Side-chain swaps in an antibody against an SCP2 domain

The binder, an antibody Fv, covered a mostly helical surface of an SCP2 domain-containing protein from an Actinomycetes bacterium, where nonpolar side chains lay beside polar and acidic ones. All structures and binding outcomes here were computed, and none was measured experimentally.

Target sequence: MPAYLSPAWFTEADALLRSSETMSAQSQGVQLVLEQRVGESDSATVWHVRFADGVVSMAAGPADSADVVFVSDTATAEGIRDGSLSAQAAFIAGDLRVEGSINALLEHAEMFAALTDVLGPLR

Starting antibody: VH: EVQLLESGGGLVQPGGSLRLSCAASGFTYNILAMAWVRQAPGKGLEWVSRIFIVNGETHYADSVKGRFTISRDNSKNTLYLQMNSLRAEDTAVYYCAGERLSLQVLGGALSSLGFAHWGQGTLVTVSS VL: DIQMTQSPSSLSASVGDRVTITCRASQSVRSFLAWYQQKPGKAPKLLIYKASTLQTGVPSRFSGSGSGTEFSLTISGLQPDDFATYYCQQYRGDVYTFGQGTKVEIK

Numbering runs sequentially along each chain rather than by an antibody scheme. Binder residues are marked heavy or light, and unmarked residues belong to the target. Each round was compared with the parent, the best design up to that point.

Round 1 combined heavy L110I with light F32L. The leucine had rested against L105 and L106, and the phenylalanine against E107. The pair was strongly disfavored by the calculation and was dropped. The isoleucine kept those contacts and added F91, but light L32 only grazed L106, and light R30 lost its salt bridge to E107. Weaker engagement of E107 may have been the cost, though neither swap was tested alone.

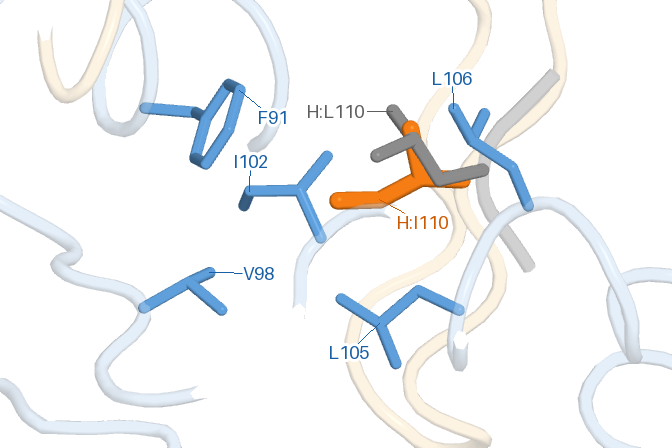
Heavy L110I is shown near target F91, L105 and L106, with the old side chain gray, the new one orange and target residues blue. Dashes in these pictures mark polar contacts in a single prediction; only those that persist from model to model count as bonds in the text.

Round 2 made heavy Y29S and heavy F52L. The tyrosine had contacted I92, and the phenylalanine I102, N103 and L106. The result was a predicted gain, and this design became the parent. The serine hardly reached I92, the leucine retained only I102, and heavy N55 and heavy E57 lost their hydrogen bonds to the target backbone. These reduced contacts did not explain the gain.

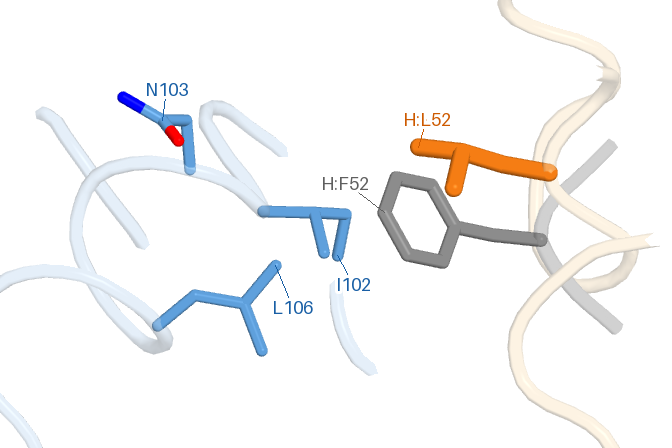
Heavy F52L is shown with target I102, N103 and L106.

Round 3 tested heavy Q104D in CDR-H3, where the glutamine had no consistent target contact. The swap was computed to be unfavorable and was not kept. The aspartate found no partner either, leaving the cause unclear.

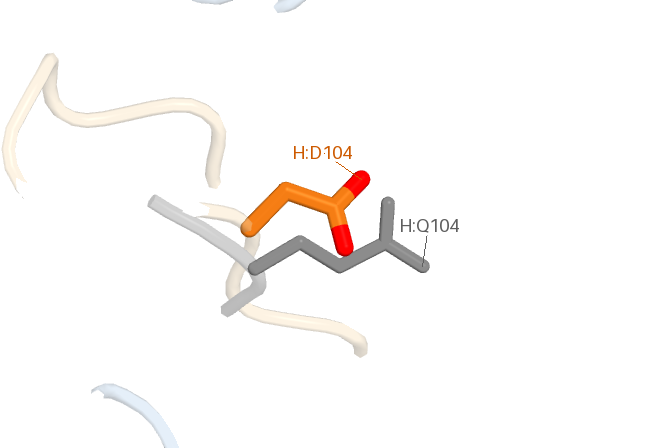
Heavy Q104D is shown with no target residue near enough to draw.

In round 4, heavy S29R replaced the CDR-H1 serine that skimmed I92. Predicted binding was essentially unchanged, and the serine stayed. The arginine did lie against I92, suggesting that extra contact from this position was worth little.

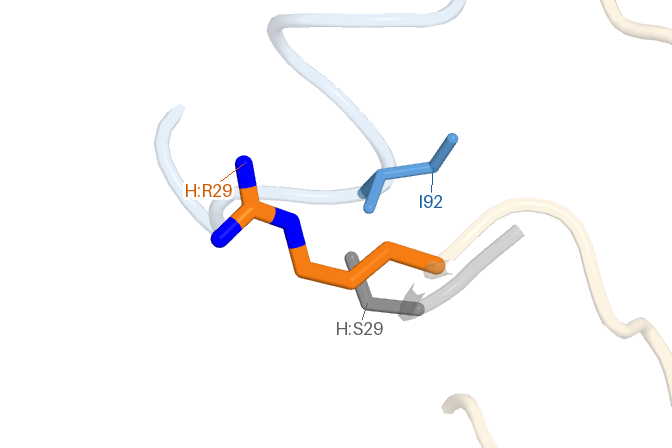
Heavy S29R is shown beside target I92.

Round 5 introduced heavy A109M at a CDR-H3 alanine that had touched A113. A large predicted gain made this the new parent. The methionine reached target A109, F112 and A113, probably because its long, flexible side chain covered nonpolar helix surface that a methyl group could not. Nearby, heavy Q104 gained packing and a hydrogen bond with T116, while heavy L103 picked up F70 and gave up a backbone hydrogen bond to Q88.

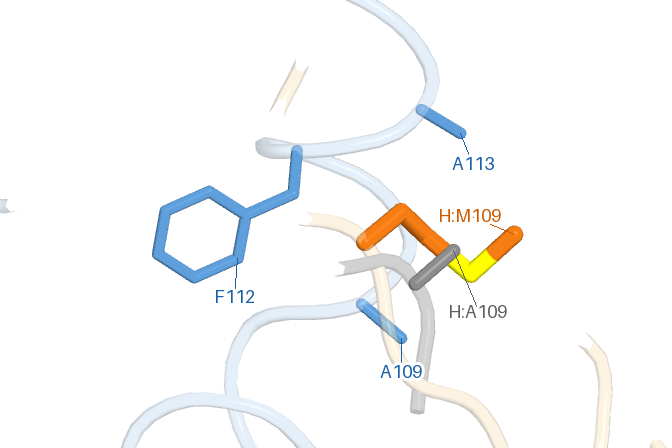
Heavy A109M is shown with target A109, F112 and A113.

Round 6 made heavy L52F, restoring the starting residue where leucine had contacted I102. This was expected to hurt considerably, and leucine was retained. The ring again reached I102, N103 and L106, and some neighboring contacts returned, but the binding pose shifted. Heavy L103 lost F70 and F91, and heavy Q104 lost its bond to T116. Bulk in CDR-H2 apparently interfered with the seating of CDR-H3, which suggested that heavy F52L had also contributed in round 2.

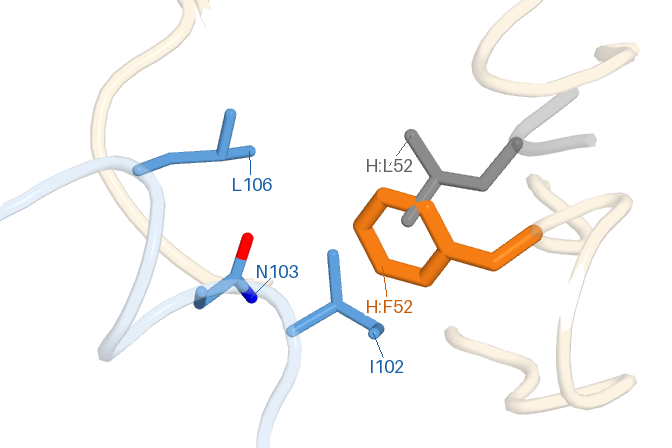
Heavy L52F is shown with target I102, N103 and L106.

Round 7 paired light R30E with light D94N. The arginine had formed a salt bridge with E107 and a hydrogen bond to its backbone, while the aspartate had only brushed N103. The calculation disfavored the pair, and the parent stood. The asparagine remained marginal, the new glutamate sat near the like-charged E110, and light R92 also lost its salt bridge to E107. Charge reversal beside an acidic patch was the likely cause, although it was not isolated.

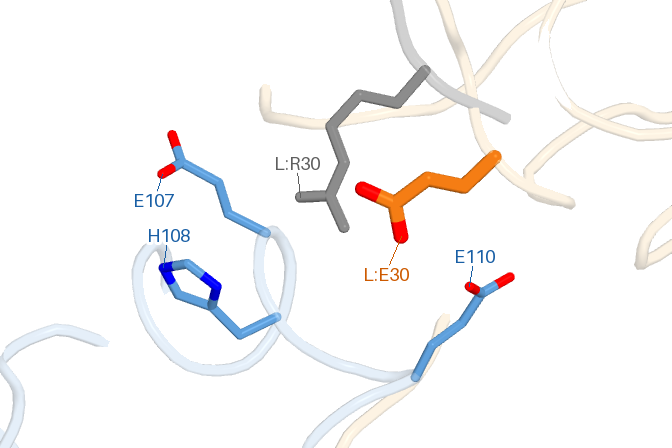
Light R30E is shown with target E107, H108 and E110.

Round 8 returned to heavy Q104D, now with the glutamine lying against T116 and hydrogen-bonded to it. The predicted loss was large, and the swap was rejected. The variant could not be placed reliably on the target, so its contacts were unknown. Aspartate is shorter and cannot donate a side-chain hydrogen bond, but round 3 suggested a penalty beyond losing T116.

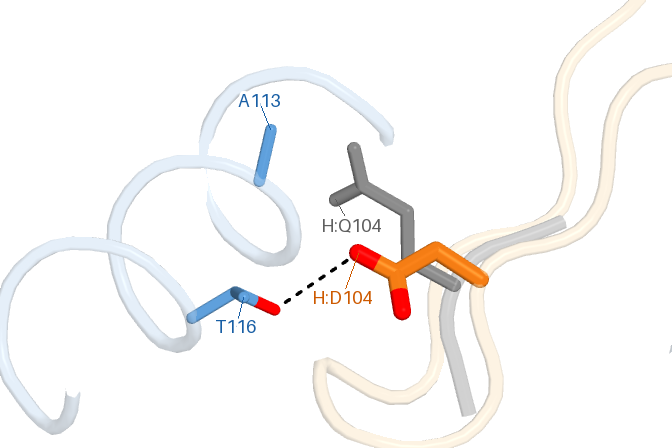
Heavy Q104D is shown near target A113 and T116.

Round 9 combined heavy I53L and heavy G107W. The isoleucine had lightly touched I92, and the glycine backbone had hydrogen-bonded to T116. Together they were computed to be highly unfavorable and were discarded. The leucine made no lasting contact. The tryptophan reached V49, M58, L115 and L119, but the backbone bond disappeared, as did the hold of heavy Q104 on T116. The large ring may have displaced the loop, though the other swap could have contributed.

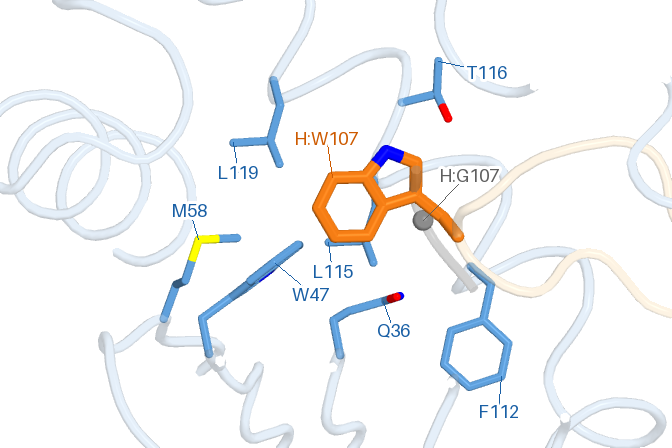
Heavy G107W is shown among target residues including M58, L115, T116 and L119.

In round 10, heavy V105Y replaced a valine that sat against I80 and bonded through its backbone to Q36, on a target strand. A large predicted loss left the parent in place. The tyrosine only skirted I80 and A87, its backbone and that of heavy L106 both released Q36, and heavy Q104 left T116. The ring was probably too large for the loop to stay close to the strand.

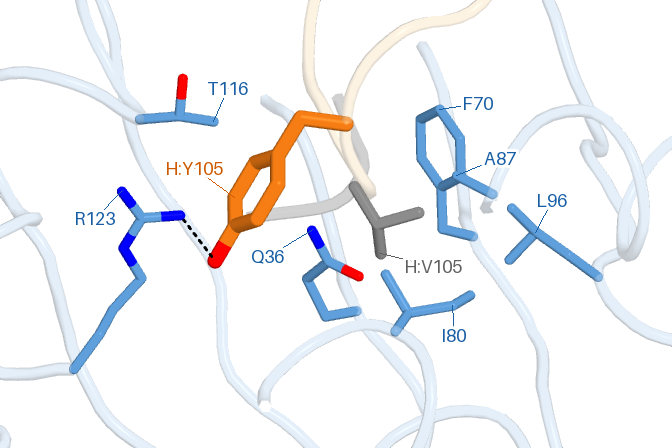
Heavy V105Y is shown among target residues including Q36, I80 and A87.

Round 11 tested heavy L32M in CDR-H1, where leucine had leaned on L106. The swap was strongly disfavored by the calculation and was not adopted. No dependable binding pose emerged, so contacts could not explain why so conservative a change fared poorly.

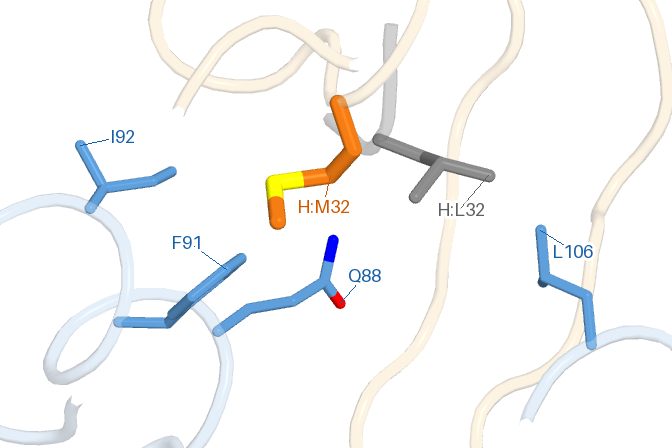
Heavy L32M is shown with target Q88, F91, I92 and L106.

Round 12 exchanged the same leucine, still against L106, through heavy L32W. This was computed to be very unfavorable, and the leucine remained. The pose was again uncertain. Since both a flexible and a bulky nonpolar replacement had lost, the site may have depended on leucine's compact, branched shape.

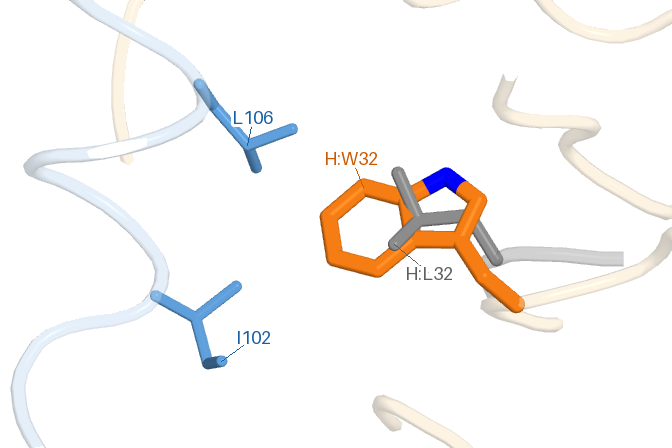
Heavy L32W is laid onto the parent's pose beside target I102 and L106.

Round 13 joined heavy L101H with light R30N. The leucine had contacted Q88 and F91, and the arginine had held E107. The pair was expected to hurt substantially and was set aside. The histidine made a backbone hydrogen bond to Q88 but lacked the former packing, the asparagine merely grazed E110, and several surrounding nonpolar contacts rearranged. Either reduced packing at F91 or the missing salt bridge could have been responsible.

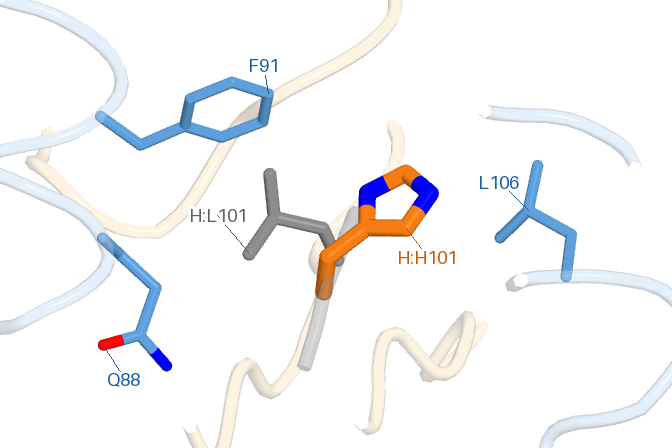
Heavy L101H is shown with target Q88, F91 and L106.

Round 14 made heavy L101F alone, replacing the leucine against Q88 and F91. The calculation favored it, and it became the parent. The phenylalanine preserved those contacts and extended to I92. Heavy V54 also reached I92, and heavy E57 and light D94 hydrogen-bonded to N103. A broader nonpolar ring plausibly covered the hydrophobic F91 and I92 patch more fully.

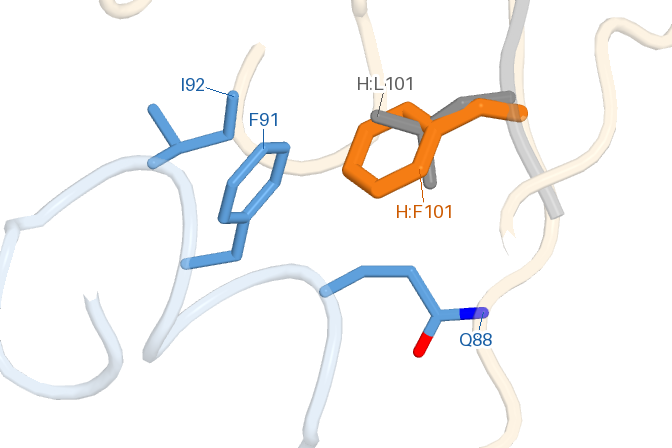
Heavy L101F is shown with target Q88, F91 and I92.

Round 15 tried heavy I31M at a CDR-H1 isoleucine in slight contact with I92. The calculation was neutral, so the parent was kept. The methionine was equally peripheral, which probably explained the tolerance, and a new contact between heavy I53 and I92 brought no evident benefit.

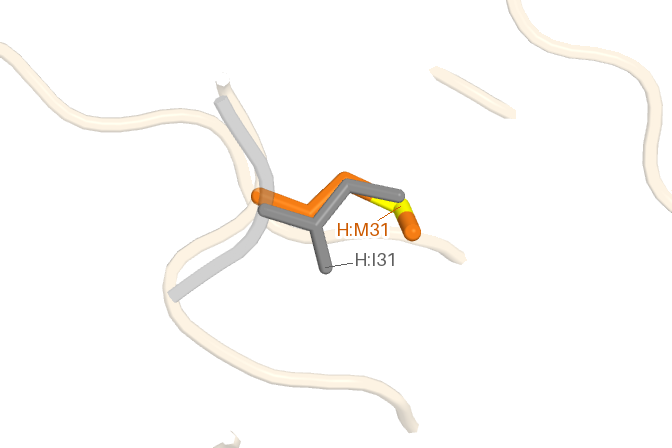
Heavy I31M is shown without target residues, as none lay close enough.

In round 16, heavy Q104H replaced the glutamine bonded to T116. The outcome was a large predicted loss, and the swap was dropped. The histidine made no stable target contact, and although heavy V105 now touched T116, heavy-chain contacts with A89, I92 and N103 lapsed. The rigid ring probably could not reproduce glutamine's reach and bonding geometry.

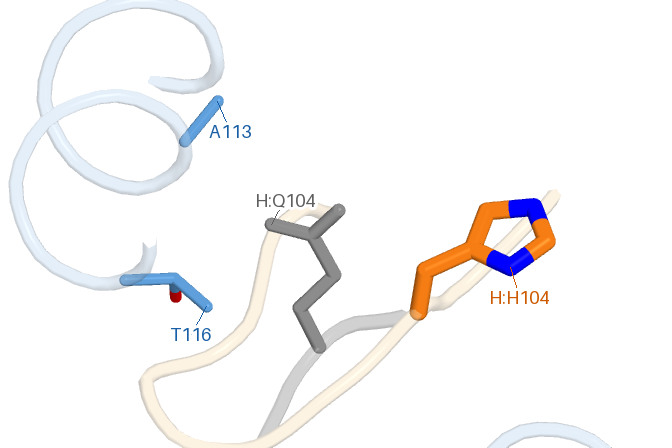
Heavy Q104H is shown near target A113 and T116.

The best design overall came from round 14 and carried heavy Y29S, F52L, L101F and A109M with an unchanged light chain. Its predicted binding was far better than that of the starting antibody, and its interface was modelled with confidence.

Final antibody: VH: EVQLLESGGGLVQPGGSLRLSCAASGFTSNILAMAWVRQAPGKGLEWVSRILIVNGETHYADSVKGRFTISRDNSKNTLYLQMNSLRAEDTAVYYCAGERFSLQVLGGMLSSLGFAHWGQGTLVTVSS VL: DIQMTQSPSSLSASVGDRVTITCRASQSVRSFLAWYQQKPGKAPKLLIYKASTLQTGVPSRFSGSGSGTEFSLTISGLQPDDFATYYCQQYRGDVYTFGQGTKVEIK

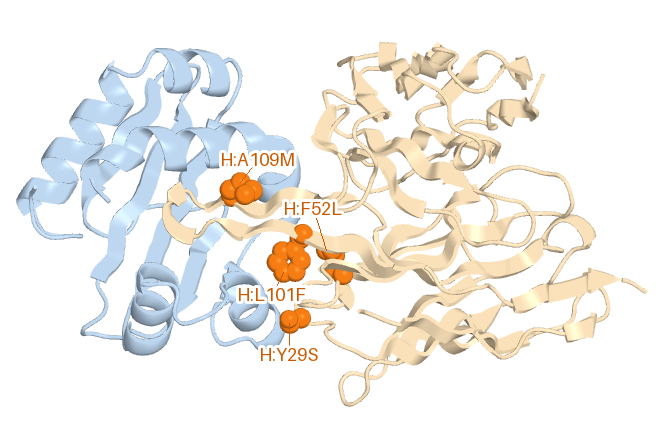
The final complex is shown with the target pale blue, the binder pale orange and side chains that differ from the start as orange spheres.

The predictions favored an interface carried largely by CDR-H3, with nonpolar bulk at selected positions: methionine at heavy 109 against target A109, F112 and A113, and phenylalanine at heavy 101 against Q88, F91 and I92. Heavy L103 and heavy L110 also covered F91, though neither was varied alone. Leucine was preferred at heavy 32 beside L106 and at heavy 52 beside I102, whereas heavy 29 and heavy 31 tolerated the single swaps tried.

Among polar contacts, the predictions favored glutamine at heavy 104 for T116 and a loop backbone able to bond to Q36 and T116, as it did with valine at heavy 105 and glycine at heavy 107. They were also consistent with keeping light R30 and light R92 positively charged beside E107, although that evidence came from paired swaps. They argued against aromatic rings at heavy 32, 52, 105 and probably 107, methionine at heavy 32, aspartate or histidine at heavy 104, and probably negative charge facing E107 and E110.